Mutations in an antibody Fv modelled against a DUF1971 domain-containing protein

Target, from uncultured Tateyamaria sp. (possibly one domain of the protein): MPATRSLPNGVEKYAESPLFAAGKVPESLQKSHSTKSGTYARLVVTAGQVQYFLVGESTRVATINVGDTFVILPMEKHFVQVTDDAEFYLEFCR

Starting Fv: VH: EVQLVESGGGLVQPGGSLRLSCAASGFTVSDYWMHWVRQAPGQGLEWVAYISIVYEYTSYADSVKGRFTISADTSKNTAYLQMNSLRAEDTAVYYCARDSNEDDPYASTGGMGYWGQGTLVTVSS VL: DIQMTQSPSSLSASVGDRVTITCRASQSISKFLAWYQQKPGKAPKLLIYSASSLQSGVPSRFSGSRSGTDFTLTISSLQPEDFATYYCQQPSRRNPQITFGQGTKVEIK

Folding the sequences together gives this model.
Amino acid sequence: MPATRSLPNGVEKYAESPLFAAGKVPESLQKSHSTKSGTYARLVVTAGQVQYFLVGESTRVATINVGDTFVILPMEKHFVQVTDDAEFYLEFCR
Amino acid sequence: EVQLVESGGGLVQPGGSLRLSCAASGFTVSDYWMHWVRQAPGQGLEWVAYISIVYEYTSYADSVKGRFTISADTSKNTAYLQMNSLRAEDTAVYYCARDSNEDDPYASTGGMGYWGQGTLVTVSS
Amino acid sequence: DIQMTQSPSSLSASVGDRVTITCRASQSISKFLAWYQQKPGKAPKLLIYSASSLQSGVPSRFSGSRSGTDFTLTISSLQPEDFATYYCQQPSRRNPQITFGQGTKVEIK
Repeated sequence: MPATRSLPNGVEKYAESPLFAAGKVPESLQKSHSTKSGTYARLVVTAGQVQYFLVGESTRVATINVGDTFVILPMEKHFVQVTDDAEFYLEFCR
Repeated sequence: EVQLVESGGGLVQPGGSLRLSCAASGFTVSDYWMHWVRQAPGQGLEWVAYISIVYEYTSYADSVKGRFTISADTSKNTAYLQMNSLRAEDTAVYYCARDSNEDDPYASTGGMGYWGQGTLVTVSS
Repeated sequence: DIQMTQSPSSLSASVGDRVTITCRASQSISKFLAWYQQKPGKAPKLLIYSASSLQSGVPSRFSGSRSGTDFTLTISSLQPEDFATYYCQQPSRRNPQITFGQGTKVEIK
């Protein structure tokens, strides 16, 4: 069972990733990747759909649709799979 | 000391090509997003493109898509702007600029903290 | 696309005046609005990032604020070196476009 995913009190957005356009989601995000120590990320979908996986899991942890957000925990090893029309960005929080 | 030095500007005919270089010192280009911003004579600032090396991601203004390509060579610590199919409206001073981050090449705080002095591109018959 | 409308397009002021420049976004944007100063023949200089954060080395007479889609740059007591053109700049959340306002020229009265 995945842990409850929320930002701790006092954790605030300090930066962002690019808005990744449809068909241009970097390969690095679709392979094993992690956030650095002490940094949360909030995945925000603006078009299409993003699926979030923990490295070593047999099933996806979450499906994120337009209007949804998803919290990525510090140092969590993960990858994403996206629909052809997916657009999303990351909000970095600490 | 952070320094950005643009080069490669000049006079070129419409339909021609130029490659601009942005030589960086005092930092590693792969640690930051790098931008090109242009300014036509007597006009405001227009963003052209950026590259994030760690994301292997590039983005372009609509006015230059399909004609311009931003790239970087980490071994030379240099960003580039390849400009093809040049038009008179591309006449401008071209600045390179380093995006702001908090020691995180994946993240931007939304400003361009360091700028070069610019290189002039004139597209004229 | 998101349009950034600066006002005024120009203003005349005296040393010591309080100057306010407004940048309005056509849609809701993030707090990651930046303000730049540019003098003739020079590159722009970052003053404010994230709407209200002062860039290192920028005098404290410069400040930024946000109210909804309205962003404001304030110079509390204008100095001779502050006569310049000021630009706002935002990243777009609806597409990867970055947009500058058209500029505000601050001139000596």

The site spans a target strand (E12 to E16), the following loop (S17 to F20), P26 and a short helix (E27 to L29). Beside these lie loop residues K36 and T39 and strand residues Y89, L90, F92 and R94. Binder residues are marked HC (heavy chain) or LC (light chain), and unmarked residues belong to the target. Numbering is sequential along each chain and follows no antibody scheme.

Every structure and binding outcome here comes from computation, and none from experiment. Each mutant is built on and compared with the current lead, initially the starting Fv.

1. Swap in HC Y55L + HC Y57S and the Fv ends up a weaker predicted binder. In CDR-H2, HC Y55 lies against target S17, P18, F20, P26 and L29, while HC Y57 covers P18 and F20 and hydrogen bonds to the L19 backbone. The leucine retains only P18 and F20, and the serine just grazes P18. Reduced coverage of this largely nonpolar patch probably outweighs new CDR-H3 contacts with P26, S28 and R94. Neither mutation is kept.

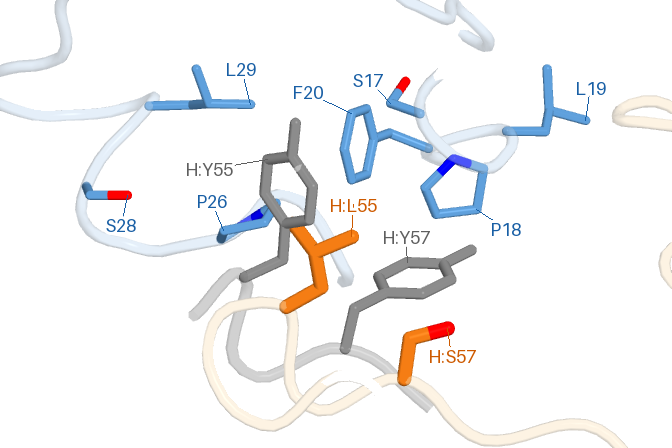
HC Y55L + HC Y57S near target S17 to F20, P26, S28 and L29, with old side chains in gray, new ones in orange and target residues in blue. Only one of the repeated predictions is pictured each time, with dashes for its possible hydrogen bonds; the discussion ignores those that don't recur across predictions.

2. The predicted binding outcome for HC Y55L alone, relative to the current lead, is a loss. Leucine now reaches target P18, F20, P26 and L29 but still misses S17. HC W33 also leaves S17, and the hydrogen bond from HC Y57 to L19 disappears, although HC D103 gains a salt bridge with target R94. Hydrophobicity alone seems insufficient here: the broad tyrosine ring may also help to position its neighbours. HC Y55 stays.

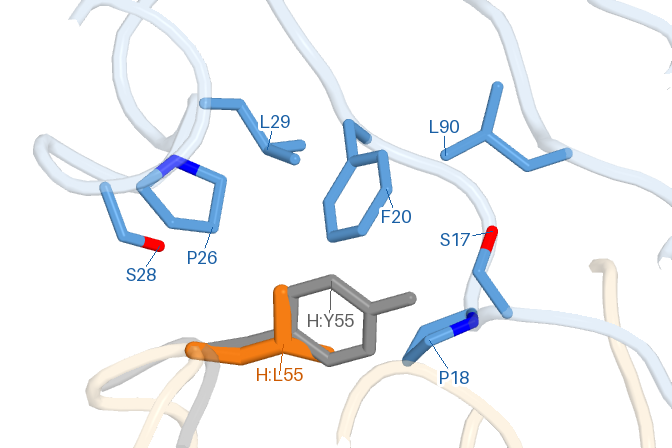
HC Y55L among target S17, P18, F20, P26, S28, L29 and L90.

3. In the HC S108R mutant, predicted recognition of the target is poorer than in the current lead. This CDR-H3 position hydrogen bonds to target E16 backbone to backbone, with either residue. Arginine forms no salt bridge with the glutamate, and HC W33 loses its contact with S17. The larger side chain may disturb the loop while earning nothing from its charge, and it is dropped.

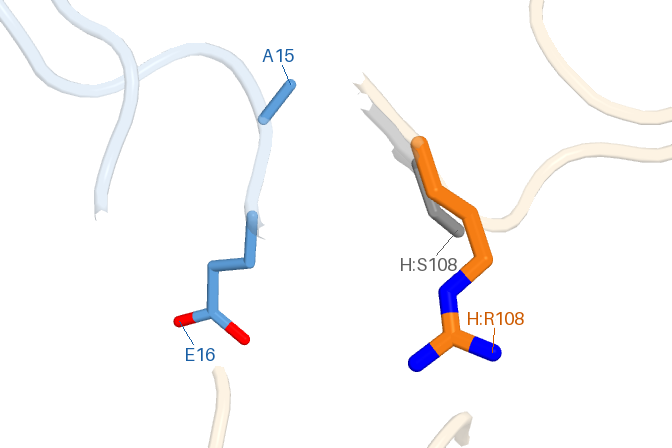
HC S108R beside target A15 and E16.

4. With LC F32K, the Fv is expected to hold the target far less firmly. The CDR-L1 phenylalanine rests along the target strand from K13 to E16, whereas the mutant yields no reliable binding geometry, so its contacts cannot be described. A plausible cause is the cost of burying a positive charge against the strand, near K13. The lead is unchanged.

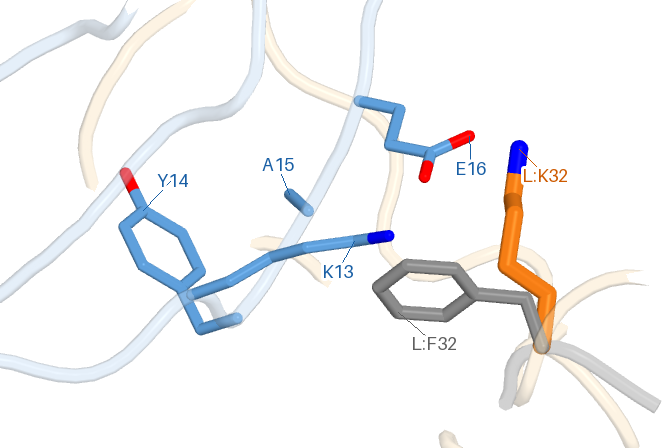
LC F32K with target K13, Y14, A15 and E16.

5. When HC D104Q is modelled, the complex is strongly destabilized. The CDR-H3 aspartate sits against target K36, and with glutamine the Fv cannot be placed on the target with confidence. The mutation lengthens the side chain and removes a negative charge next to a lysine. Either could matter, though lost electrostatic attraction is the simpler inference. HC D104 is retained.

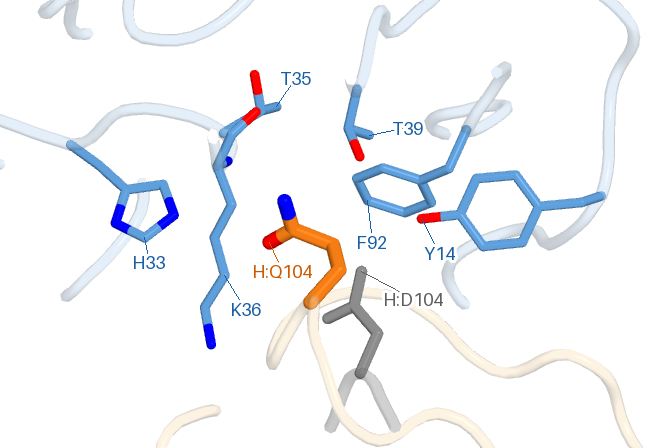
HC D104Q with target Y14, H33, T35, K36, T39 and F92.

6. HC V54Y probably impairs binding. Valine at this CDR-H2 position only brushes target S28, and the much larger tyrosine does no more. Elsewhere, HC D103 gains a salt bridge with target R94, and HC D104 contacts and hydrogen bonds to Y14. These changes do not explain the predicted loss, and the mutation is discarded.

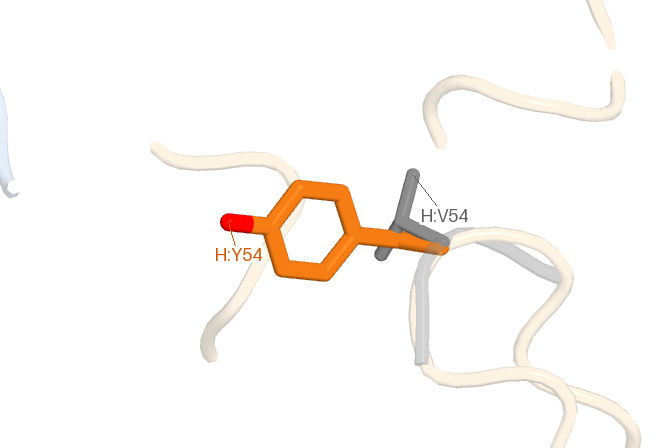
HC V54Y, with no target residue close enough to be drawn.

7. Swap in HC Y106S and the result is a weaker binder in the model. The CDR-H3 tyrosine leans on target H33, while serine gives up that contact and scarcely reaches F92. The contacts of HC W33 with S17, HC Y55 with L29 and HC Y57 with the L19 backbone also go, despite a new salt bridge from HC D103 to target R94. The ring may therefore help to seat the heavy chain as a whole, and it stays.

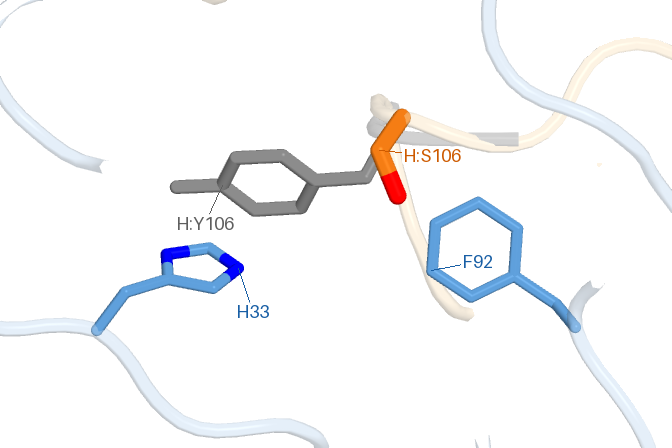
HC Y106S near target H33 and F92.

8. For LC F32M, the computed binding outcome against the current lead is a wash. Methionine covers the same stretch as phenylalanine, target K13 to E16, although LC K31 loses its hydrogen bond to the K13 backbone. Taken with LC F32K, this suggests that the position needs a sizeable nonpolar side chain, which need not be aromatic. The lead keeps phenylalanine.

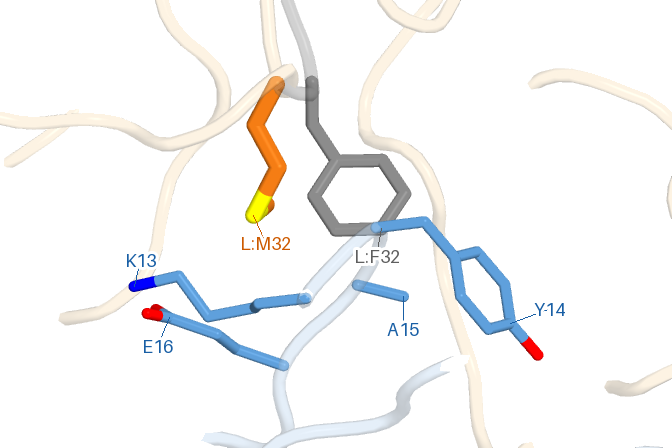
LC F32M along target K13 to E16, with the old binder laid onto the new pose.

9. In the LC S30Y mutant, predicted recognition of the target improves on the current lead. Serine at this CDR-L1 position makes only glancing contact with target K13 and E16, whereas tyrosine lies against K13. An aromatic ring suits the long aliphatic stem of a lysine, which may account for the gain. It comes despite the loss of the HC W33 contact with S17 and of the hydrogen bonds from HC Y57 to L19 and HC S108 to E16. This mutant becomes the current lead.

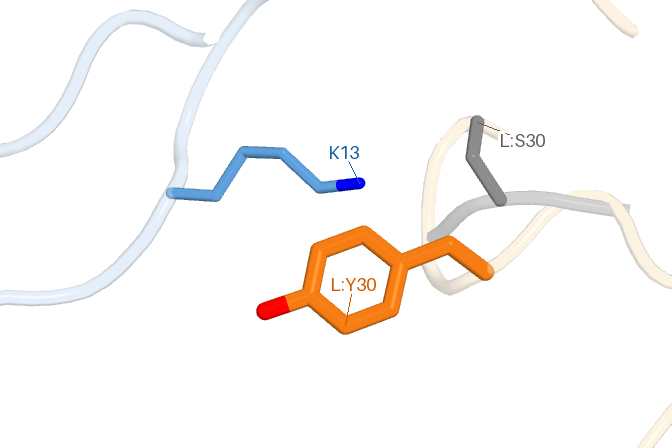
LC S30Y beside target K13, with the old binder laid onto the new pose.

10. With LC P91V, the Fv is predicted to grip the target more firmly. Neither residue at this CDR-L3 position touches the target consistently, so the effect is probably indirect. LC R93 stops packing against target E16 and S17, and LC R94 no longer lies close to the like-charged K13. Removing the proline may let the loop settle in a way that eases this repulsion. LC P91V is carried forward alongside LC S30Y.

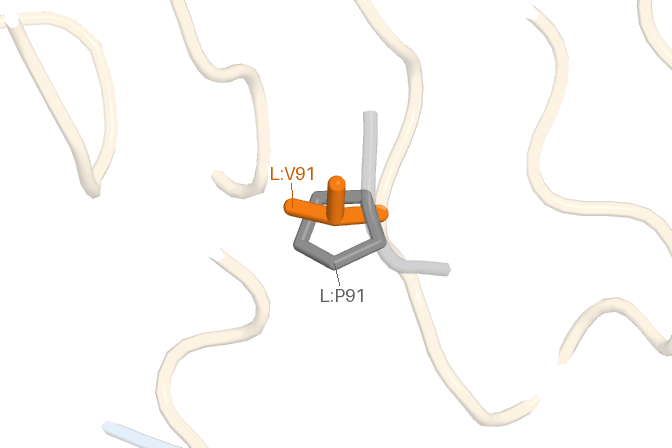
LC P91V, with no target residue near enough to be shown.

11. When HC I53L is modelled, the stability of the complex is essentially unaffected. Neither isoleucine nor leucine at this CDR-H2 position makes a persistent contact with the target. An even result is unsurprising for an exchange of nonpolar isomers that leaves the contacts alone, and the lead keeps isoleucine.

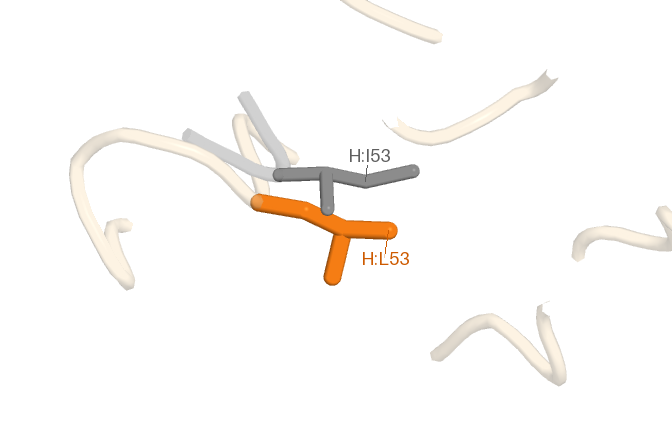
HC I53L, with no target residue within drawing range.

12. LC R93K probably makes little difference to binding. In the current lead, this CDR-L3 arginine only skims target E16 to L19, and lysine does the same. Both are long and positively charged, so the particular hydrogen-bonding geometry of arginine appears dispensable here. The mutation is not adopted.

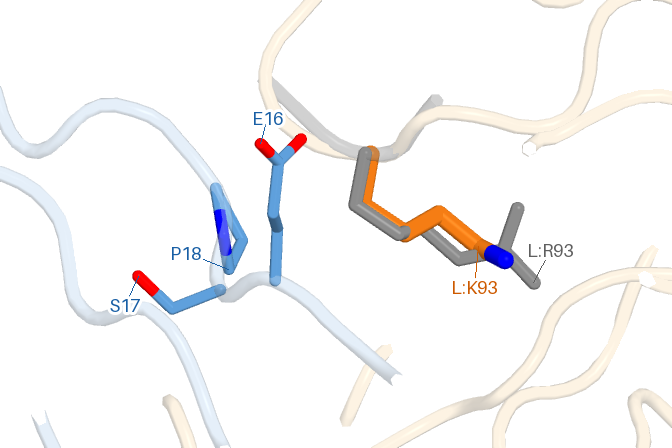
LC R93K near target E16, S17 and P18.

13. Swap in HC W33Y + HC G110P and the Fv ends up a stronger predicted binder. In CDR-H1, tyrosine sits on target P18 as tryptophan does, preserving a favourable pairing of an aromatic ring with proline. In CDR-H3, the new proline lightly touches Y14, where glycine has no lasting contact. HC A107 trades packing on Y14 for a hydrogen bond to it through its own backbone, LC R94 gains a backbone-to-backbone hydrogen bond with S17, and HC Y106 leaves F92. Proline may stiffen the loop in a useful shape, but neither mutation is tested alone, so the credit is shared. Both enter the current lead.

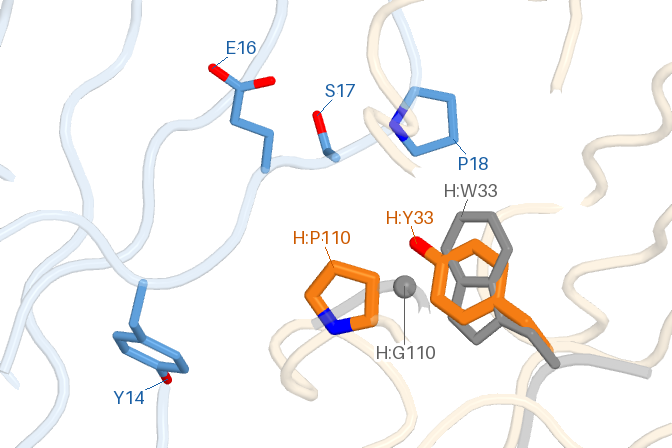
HC W33Y + HC G110P with target Y14, E16, S17 and P18.

14. The expected binding outcome for HC A107P, compared with the current lead, is about even. Proline keeps the alanine's backbone hydrogen bond to target Y14 and its contact with F92, and also reaches K36. HC D104 exchanges packing on K36 for a salt bridge with target R94, and the HC P105 backbone hydrogen bonds to K36. Meanwhile HC Y57 leaves F20, and LC Y30 loses a hydrogen bond to the K13 backbone. Gains and losses seem to cancel, and alanine remains.

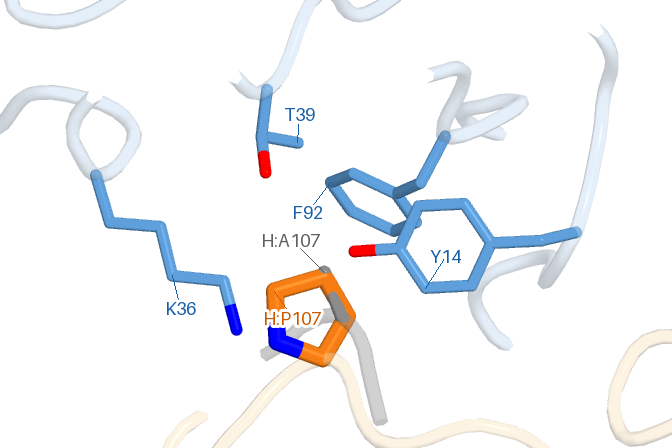
HC A107P among target Y14, K36, T39 and F92.

15. In the HC Y50N mutant, modelled recognition of the target falls below that of the current lead. The CDR-H2 tyrosine is only in marginal contact with target P18, and asparagine has no stable contact at all. HC Y57 comes off F20 and LC R94 loses its backbone bond to S17, although HC Y55 gains P26 and HC Y106 gains S28. The ring may serve mainly to support the residues around the target loop, and it is retained.

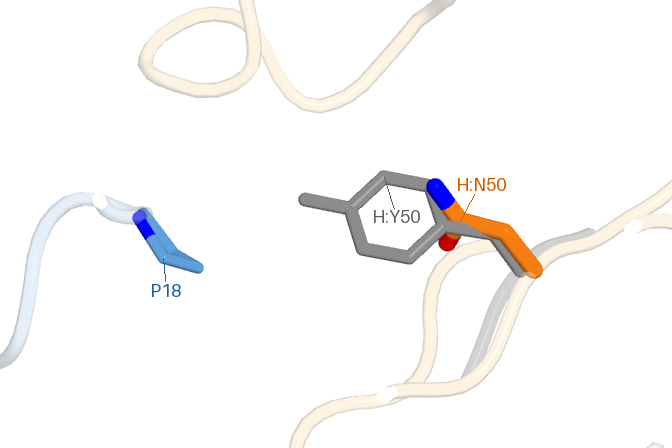
HC Y50N near target P18.

16. With LC R93S, the Fv is predicted to hold the target less firmly. Arginine brushes target A15 to L19, and serine only E16 to P18. The salt bridge from HC E102 to target R94 and the hydrogen bond from HC A107 to Y14 are lost, while packing is gained on P26 and Y14. Since lysine is tolerated here, length, positive charge or both appear to matter, perhaps through attraction to E16. The lead is unchanged.

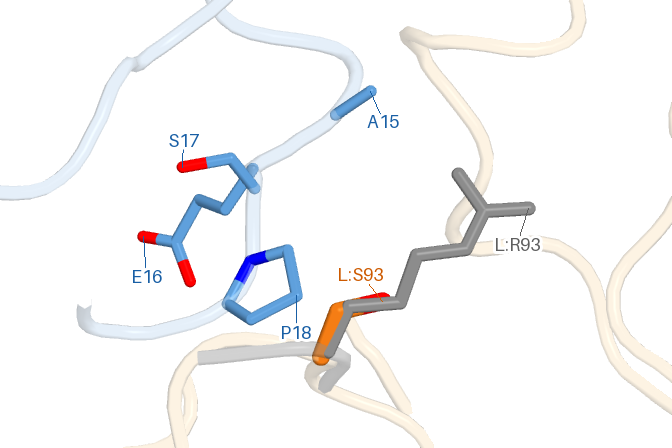
LC R93S near target A15, E16, S17 and P18.

The best design overall is mutant 13, which carries HC W33Y + HC G110P + LC S30Y + LC P91V. It is predicted to bind far better than the starting Fv, with a confidently modelled interface.

Final Fv: VH: EVQLVESGGGLVQPGGSLRLSCAASGFTVSDYYMHWVRQAPGQGLEWVAYISIVYEYTSYADSVKGRFTISADTSKNTAYLQMNSLRAEDTAVYYCARDSNEDDPYASTPGMGYWGQGTLVTVSS VL: DIQMTQSPSSLSASVGDRVTITCRASQSIYKFLAWYQQKPGKAPKLLIYSASSLQSGVPSRFSGSRSGTDFTLTISSLQPEDFATYYCQQVSRRNPQITFGQGTKVEIK

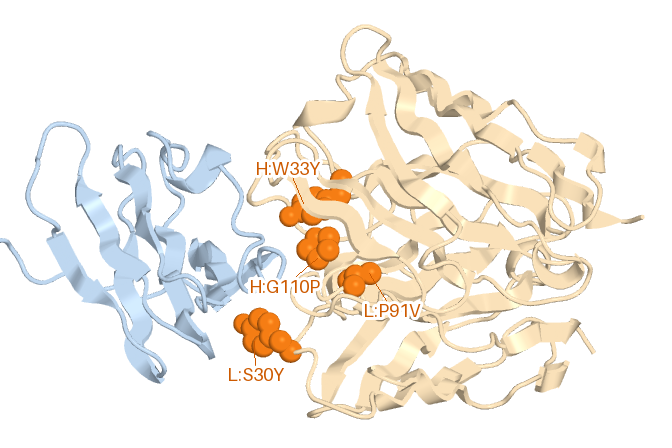
The whole final complex, with the target in pale blue, the binder in pale orange and side chains that differ from the start as orange spheres.

The predictions favour aromatic coverage of the target loop around P18 and F20, supplied by HC Y33, HC Y55 and HC Y57, with HC Y50 in apparent support. Along the strand from K13 to E16, they favour a ring at LC 30 and a large nonpolar residue, phenylalanine or methionine, at LC 32. Complementary charges complete the final interface: HC D104 pairs with target K36, HC E102 with target R94, LC K31 with E12 and LC R94 with E16. Of these binder residues, only HC D104 is probed by mutation. Behind the contacts, the models favour valine over proline at LC 91, proline at HC 110 together with tyrosine at HC 33, and a long basic residue at LC 93.

The changes to avoid, on these predictions, are above all lysine at LC 32 and replacement of the acid at HC 104 by glutamine. Also disfavoured are shrinking the tyrosines at HC 50, HC 55 or HC 106, shortening LC 93 to serine, and adding bulk at HC 54 or HC 108, where the larger side chains find no new partner on the target.